The target is a bacterial DUF2190 domain-containing protein.

Target sequence: MSTTLKNISVYNPGQDITGEAGGSITARTFLKINGNRTGGGNINVVTATAAGRVCGVAANDAASGELVTIARGNSRVVKVTTAGIVVAGAEVEVGSAGKAVTLDAGVAVGYAITGAASGADAEISLY

Starting antibody Fv, numbered sequentially along each chain: VH: EVQLVQSGAEVKKPGSSVKVSCKASGGSLDYPRISWVRQAPGQGLEWMGAILIGNGNTNYAQKFQGRVTITADESTSTAYMELSSLRSEDTAVYYCARGDRDTRTFPYWGQGTLVTVSS VL: NFMLTQPHSVSESPGKTVTISCTRSSGSIRLFPLQWYQQRPGSAPTTVIYEFNKRPSGVPDRFSGSIDSSSNSASLTISGLKTEDEADYYCQSFDNSTKTTVFGGGTKLTVL

The predicted pose of the binder on its target:
Amino acid sequence: MSTTLKNISVYNPGQDITGEAGGSITARTFLKINGNRTGGGNINVVTATAAGRVCGVAANDAASGELVTIARGNSRVVKVTTAGIVVAGAEVEVGSAGKAVTLDAGVAVGYAITGAASGADAEISLY
Amino acid sequence: EVQLVQSGAEVKKPGSSVKVSCKASGGSLDYPRISWVRQAPGQGLEWMGAILIGNGNTNYAQKFQGRVTITADESTSTAYMELSSLRSEDTAVYYCARGDRDTRTFPYWGQGTLVTVSS
Amino acid sequence: NFMLTQPHSVSESPGKTVTISCTRSSGSIRLFPLQWYQQRPGSAPTTVIYEFNKRPSGVPDRFSGSIDSSSNSASLTISGLKTEDEADYYCQSFDNSTKTTVFGGGTKLTVL
């Protein structure tokens, strides 16, 4: 092959990526970017801010400085713990502690394929 | 315990503006949504708009779009609602209310501020 | 845009049960959390029901909430009615299309 691509994908669509926790992270909560890559080259993430944008969902628990697997990708369905009741079909935003709540004034980050009572896990199709 | 204290009653002329303050006290506000709700004499509650303190996003009821401006000063834990082009039908008690992001309730309400618009 | 429609007034005797309805004009009522507030004259509203049927701490269990998807309505039920329950009652939900909050028109409860 004689062609050199000048802009190669850093991550493929729907690919899990490895992040480094900037604080304590609980599995099945939303994550946000916390700054530039860490010194080790890892994506720098923390629990997402309520109503804010996200980069994906934590697949595992992590203490500060530990690695976390970031589940992401449009139309990917993942479990997310709810902070308030979420009914199937409802759009969601980030609530307290990175948990899902029904969309209000925040950034829509997905919708529930299956809902959950507050504190239980809903199945969220990510945007 | 969170308390919301509003500025005092005001008497305004038609065509002028009013700015009501709402100061939160009694604890750390963790990313609150502050709504403004008014109630004309003998009438029901009317949501005017809200601000999300953490990102400054505002949403306004269509009826007030263009006349209401909601702002906040996070350093003083104070929200403000300014209503312009006042008319006599804007005479009401204006409440601030702190929303619970997760339950969508308004568990904390200010004492209310009476705004009277008369010539 | 949608409206939440409540009866203007209801009345009932002490010790009896009253139900106040709240009908959503468009969009499914079950998709968005719905609250009920009590307001006594001269006072700010207080929450009596949130998330359809949950009670805040300090609210008596004679207050209950429910929804009926077929009529697209919610109900506040007050059993064992007391004279202190005489107040205005408002339902509240969200307008997802405009990202705004909507209150019902209010219901005056009279306890005879």
């Amino acid at each position: 092959m004689s062609t050199t691509l000048k802009n190669i994908s850093v991550y493929n669509p729907g690919q899990d990526i490895t992040g480094e926790a900037g604080g304590s992270i609980t599995a099945r909560t939303f994550l946000k970017i916390n700054g530039n890559r860490t010194g080790g080259g890892n994506i720098n993430v923390v629990t997402a801010t309520a109503a804010g944008r996200v980069c994906g969902v934590a697949a595992n628990d992590a203490a500060s400085g530990e690695l976390v697997t970031i589940a992401r990708g449009n139309s990917r369905v993942v479990k997310v713990t709810t902070a308030g009741i979420v009914v199937a079909g409802a759009e969601v935003e980030v609530g307290s502690a990175g948990k899902a709540v029904t969309l209000d004034a925040g950034v829509a980050v997905g919708y529930a394929i299956t809902g959950a009572a507050s504190g239980a896990d809903a199945e969220i199709s990510l945007y | 315990e969170v308390q919301l204290v509003q500025s005092g009653a005001e008497v305004k002329k038609p065509g002028s503006s009013v700015k009501v303050s709402c100061k939160a006290s009694g604890g750390s506000l963790d990313y609150p949504r502050i709504s403004w709700v008014r109630q004309a004499p003998g009438q029901g509650l009317e949501w005017m708009g809200a601000i999300l303190i953490g990102n400054g996003n505002t949403n306004y009821a269509q009826k007030f779009q263009g006349r209401v401006t909601i702002t906040a000063d996070e350093s003083t834990s104070t929200a403000y609602m300014e209503l312009s082009s006042l008319r006599s039908e804007d005479t009401a008690v204006y409440y601030c209310a702190r929303g619970d992001r997760d339950t969508r309730t308004f568990p904390y309400w200010g004492q209310g501020t009476l705004v009277t618009v008369s010539s | 845009n949608f409206m939440l429609t409540q009866p203007h007034s209801v009345s009932e005797s002490p010790g009896k049960t009253v139900t106040i309805s709240c009908t959503r004009s468009s969009g499914s009522i079950r998709l968005f959390p719905l609250q009920w507030y009590q307001q006594r004259p001269g006072s700010a509203p207080t929450t009596v029901i949130y998330e359809f049927n949950k009670r805040p701490s300090g609210v008596p269990d004679r207050f209950s909430g429910s929804i009926d998807s077929s009529s697209n309505s919610a109900s506040l039920t007050i059993s064992g009615l007391k004279t202190e329950d005489e107040a205005d009652y408002y339902c509240q939900s969200f307008d997802n299309s405009t990202k705004t909050t909507v209150f019902g028109g209010g219901t005056k409860l009279t306890v005879l």

All structures and binding effects here are model predictions, and experiments might show something different.

Round 1 swaps VH R101I, which probably makes a worse binder. In the parent, this CDR-H3 arginine rests against target A50 and G95. With the shorter, uncharged isoleucine, the Fv cannot be placed reliably on the target, so there are no new contacts to explain the result. The starting design remains the parent.

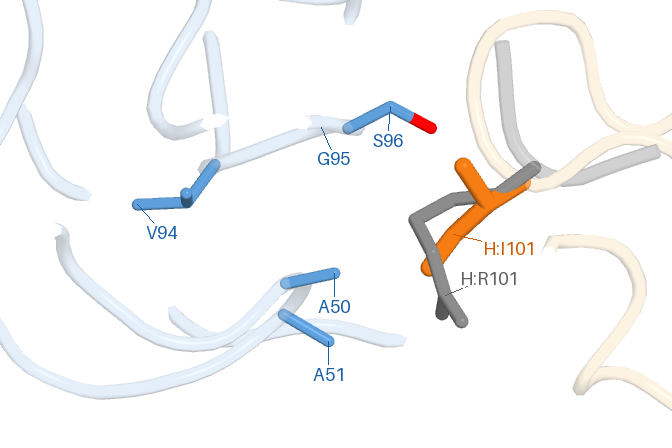
VH R101I laid onto the parent's pose, with the old side chain gray, the new one orange and target A50, A51 and G95 among the residues in blue. The close-ups each come from a single predicted structure, whose polar contacts are dashed; the text follows the consensus of the predictions, so the two can differ.

Round 2 combines VH R101I and R104K with VL N96Y and K99R, and predicted binding is far better than the parent's. VH I101 now fits against target A50, A51 and G95, a patch of small residues suited to an aliphatic side chain. VH K104 keeps the arginine's hydrogen bond to the target T102 backbone.

In CDR-L3, both old side chains only graze the target. VL Y96 now lays its ring against target V87 and T102, while VL R99 meets target L103 and forms a salt bridge with target E91. Since VH R101I fares badly alone, the gain presumably depends on its companions, though none is isolated. All four swaps carry forward.

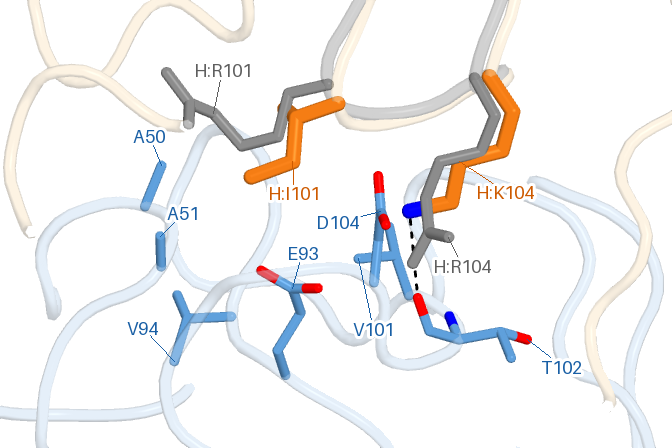
VH R101I and R104K beside target A50, A51, T102 and D104.

Round 3 enters VH Y31F and R33Y with VL F52Y and F94I: a predicted regression from the parent. VH Y33 offers target D104 a neutral hydrogen bond in place of a salt bridge, and VL I94 loses the phenylalanine's contact with that same aspartate. VH F31 keeps target A51 but not A50, while VL Y52 sits more firmly on target I85. A looser hold on target D104 may outweigh that gain. The parent stays.

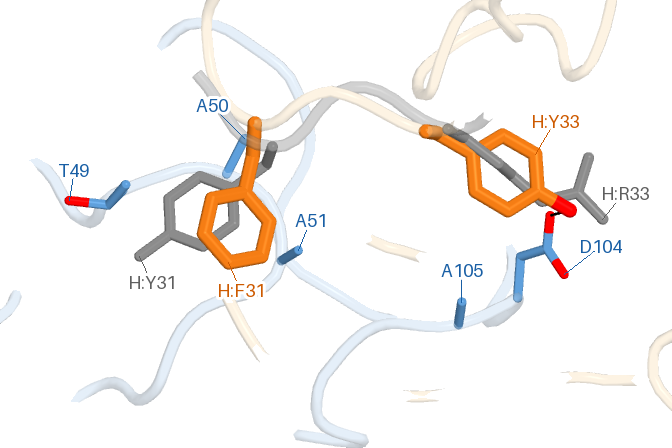
VH Y31F and R33Y with target A50, A51, D104 and A105.

Round 4 swaps VH I101L, D102T and K104R along with VL R99N, which probably makes a far worse binder. No dependable pose emerges, so only the parent's contacts offer clues. There, VH D102 hydrogen-bonds to both the backbone and side chain of target S96, and VL R99 pairs with target E91. Threonine and asparagine remove those charges and change the reach, but the loss cannot be assigned to any one swap. None is kept.

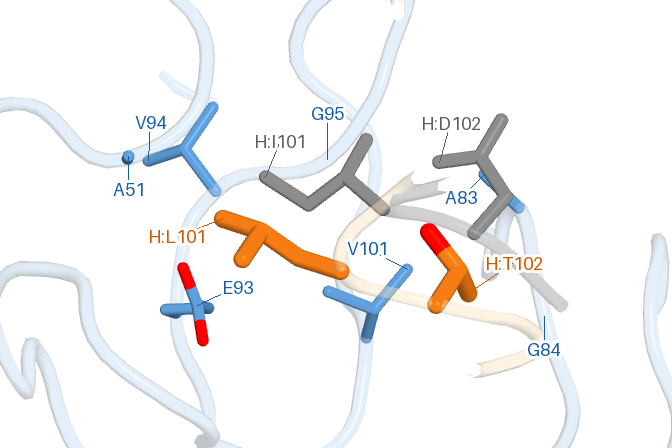
VH I101L and D102T laid onto the parent's pose, near target A51, A83, G95 and V101.

In round 5, after VL E51L and R99L, modelled binding is far worse than the parent's. VL E51 only skims target G84, I85 and S118, and leucine there makes no lasting contact. VL L99 leans on target D104 but gives up the contact with target L103 and the salt bridge to target E91. A nonpolar residue plausibly suits this acidic area less well than arginine, although either swap could be responsible. Both are dropped.

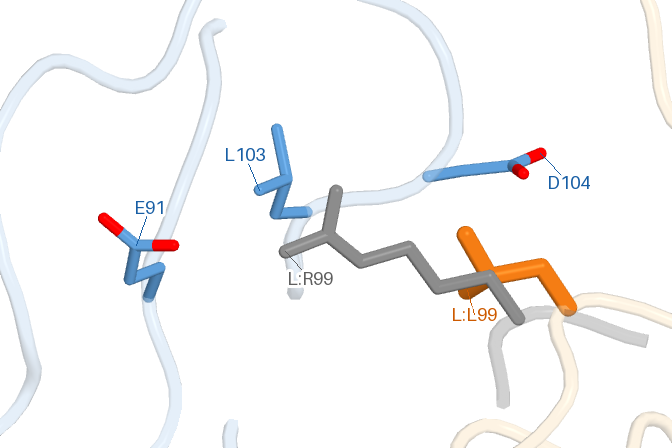
VL R99L beside target E91, L103 and D104.

Round 6 enters VH G54T: a predicted improvement on the parent. Neither glycine nor threonine at this CDR-H2 position holds a steady contact with the target. Elsewhere, VH Y31 gains a hydrogen bond to target D104, VH R33 shifts its packing from target D104 to A105, and VH I101 trades target A51 for V101. Threonine restricts the backbone more than glycine does, so it may help indirectly by settling the loops. The swap joins the parent.

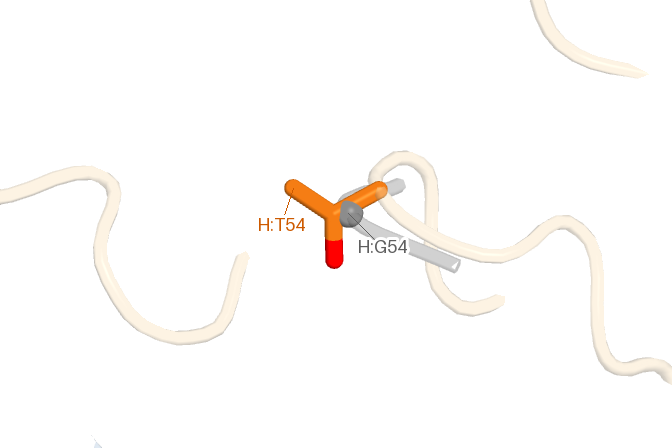
VH G54T, with no target residue close enough to draw.

Round 7 swaps VH L29T, N57Y and T105S along with VL P33R, which probably makes a far worse binder. VH N57 hydrogen-bonds to the target A105 backbone, whereas tyrosine only brushes that residue. VL R33 keeps the proline's contact with target I85 and adds target G84 and a hydrogen bond to S118, yet VL Y96 comes off target V87. VH positions 29 and 105 have no stable contact before or after. The lost backbone bond, or the loss of proline's rigidity, may cost more than the new contacts return. The parent is unchanged.

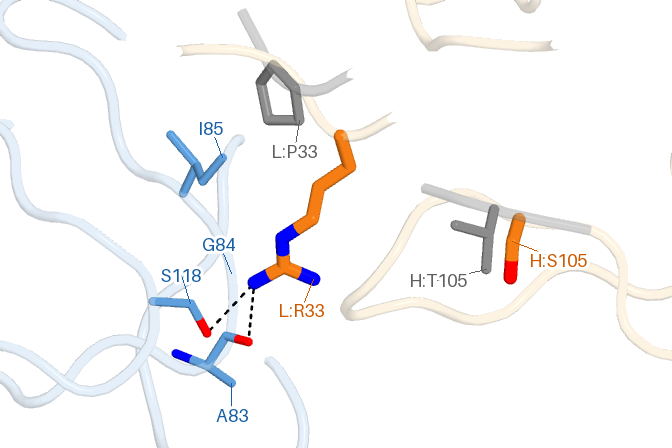
VL P33R and VH T105S with target A83, G84, I85 and S118.

In round 8, after VH D30E, R33K and L52T plus VL R99G, computed binding falls far below the parent's. VH K33 preserves the salt bridge to target D104, but both it and the smaller VH T52 draw back from target A105. VH E30 loses a faint touch on target A50. VL R99, which in this parent lies along target L103 and D104 and bonds to the latter's backbone, gives way to a glycine with no contact. A new salt bridge from VH K104 to target E93 apparently cannot offset the thinner cover of this target loop. Nothing carries forward.

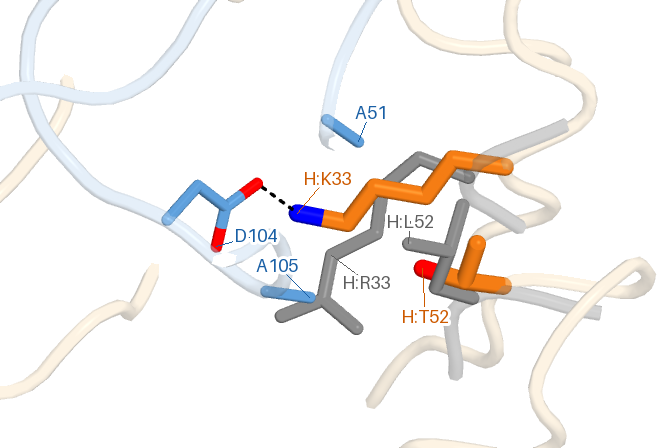
VH R33K and L52T near target A51, D104 and A105.

Round 9 enters VL K54D: a large predicted regression from the parent. The CDR-L2 lysine just reaches target S118, and the aspartate has no steady partner. Across the interface, VH Y31 loses target A51 and its hydrogen bond to target D104, while VH R33 and I101 rearrange. Reversing the charge may disturb the local electrostatics or the seating of the Fv, but so slight a direct contact does not explain the size of the loss. The lysine stays.

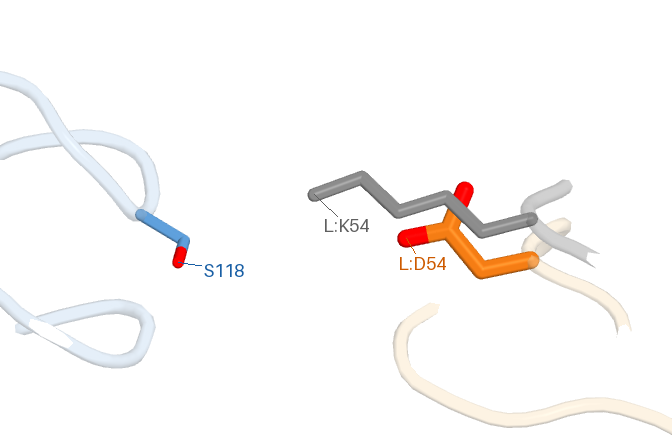
VL K54D and target S118.

Round 10 swaps VH I101Y, which probably makes a worse binder. Isoleucine nestles among target A50, G95 and V101. Tyrosine instead lies against target A51 and E93, hydrogen-bonding to that glutamate and to the backbone of target A105 and G106, while VH Y31 loses its bond to target D104. The added polar contacts seem not to repay what they displace, perhaps because polar groups must shed water to form them. Isoleucine is retained.

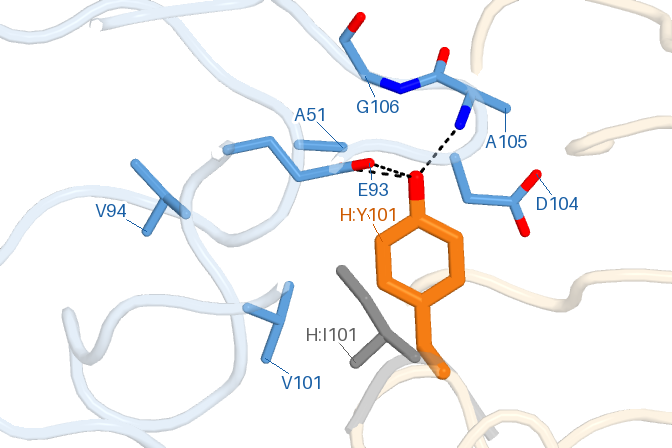
VH I101Y among target A51, E93, V101, A105 and G106.

In round 11, after VH I101N and VL F32V, binding is expected to be far worse than the parent's. The asparagine leaves the isoleucine's nonpolar patch and only grazes target E93 and D104. VL V32 no longer reaches target V87 as the phenylalanine does. The pose shifts, and VH Y31 loses its hold on target A51 and D104, although VH K104 gains a salt bridge to that aspartate. Removing hydrophobic contact from both chains is a likely cause. Neither swap is kept.

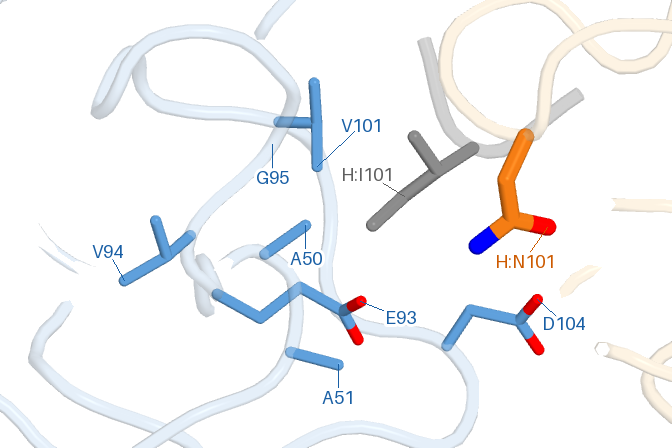
VH I101N with target A50, E93, G95, V101 and D104.

Round 12 enters VH Y31W and L52W with VL F32M and K54S: a predicted step back from the parent. VH W31 loses the tyrosine's contact with target A51 and its hydrogen bonds to target D104 and the A105 backbone. VH W52 keeps target A105 and extends to A51, perhaps filling some of the vacated space. VL M32 leaves target V87 for a light touch on T102, and VL S54 falls short of target S118. The separate effects are unresolved, and the parent stands.

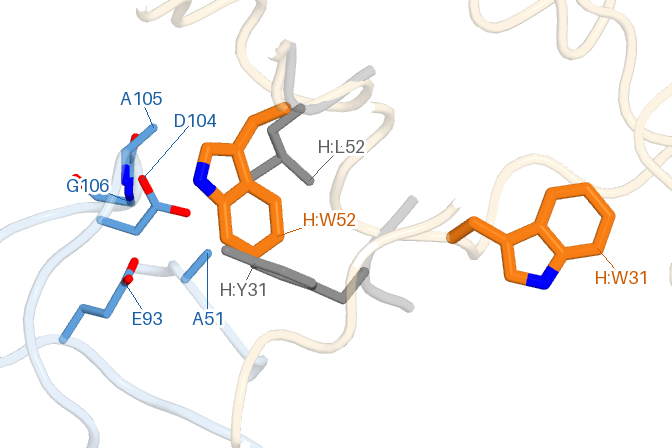
VH Y31W and L52W near target A51, D104 and A105, with the parent laid onto the new pose.

Round 13 swaps VH P32D, R33A and N57Y along with VL T100S, which probably makes a far worse binder. VH A33 has neither the charge nor the length to pair with target D104. VH Y57 gives up the asparagine's hydrogen bond to the target A105 backbone, and VH N55 loses its own as well. VH position 32 and VL position 100 stay off the target. The loss of polar anchors around target D104 and A105 is a plausible explanation. The set is dropped.

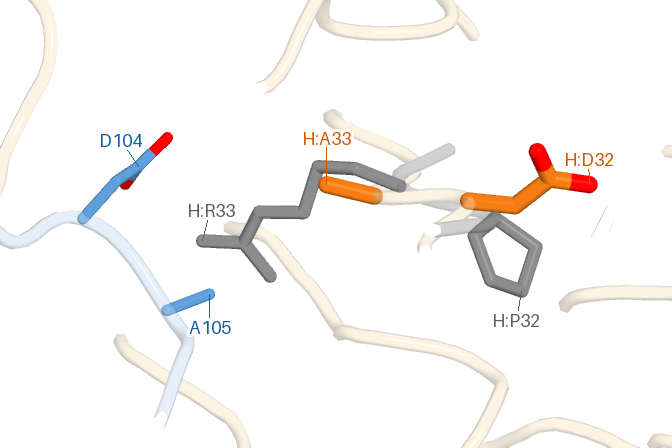
VH R33A and P32D beside target D104 and A105.

In round 14, after VH T105S and VL S28D, predicted binding is far better than the parent's. Neither position contacts the target steadily, before or after. Elsewhere, VH I101 gains contact with target E93, and VL E51 forms a hydrogen bond to target S118. This suggests an indirect adjustment of the loops, though the contacts do not account for so large a gain. VH T105S also appears in the unfavorable round 7, and neither swap is tested alone. Both are kept.

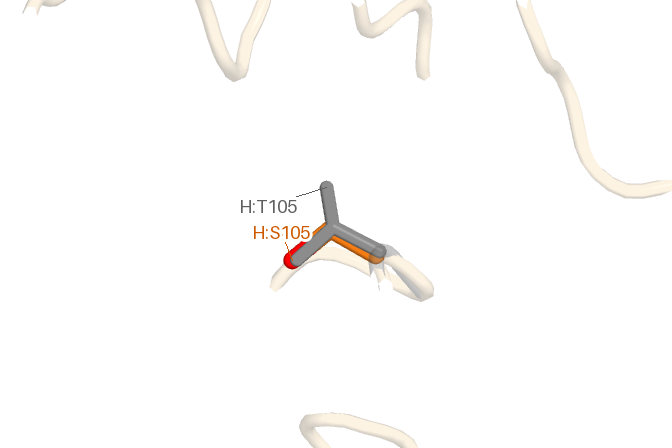
VH T105S, with no target residue near enough to show.

The round 14 variant is the best overall and is predicted to bind far better than the start, with a confidently modelled interface. It carries VH G54T, R101I, R104K and T105S, and VL S28D, N96Y and K99R.

Final sequence: VH: EVQLVQSGAEVKKPGSSVKVSCKASGGSLDYPRISWVRQAPGQGLEWMGAILITNGNTNYAQKFQGRVTITADESTSTAYMELSSLRSEDTAVYYCARGDIDTKSFPYWGQGTLVTVSS VL: NFMLTQPHSVSESPGKTVTISCTRSSGDIRLFPLQWYQQRPGSAPTTVIYEFNKRPSGVPDRFSGSIDSSSNSASLTISGLKTEDEADYYCQSFDYSTRTTVFGGGTKLTVL

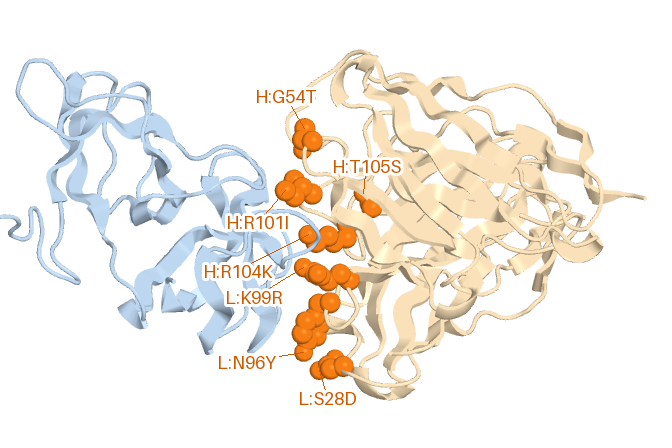
The whole final complex, with the target pale blue, the binder pale orange and side chains that differ from the start as orange spheres.

The predictions favor a binder that surrounds the target's T102 to A105 stretch with positive charge and hydrogen bonds. VH R33 pairs with target D104 and VH Y31 bonds to it, while VH N55, VH N57, VH K104 and VL R99 engage the backbone of the stretch. VH L52 and VL F94 add nonpolar cover, and VH D102 provides a separate polar anchor at target S96.

They also favor hydrophobic contact alongside this network. With the other round 2 swaps present, isoleucine at VH 101 suits target A50, A51 and G95 and outranks tyrosine. Aromatic rings at VL 32, 52 and 96 cover target I85 and V87. Away from direct contact, threonine is preferred to glycine at VH 54, and VH S105 with VL D28 is favored as a pair.

The clearest swap to avoid is the charge reversal VL K54D. On the less direct evidence of combined swaps, the predictions also disfavor removing the arginine at VH 33 or VL 99, placing tyrosine at VH 57, or taking the ring from VL 32.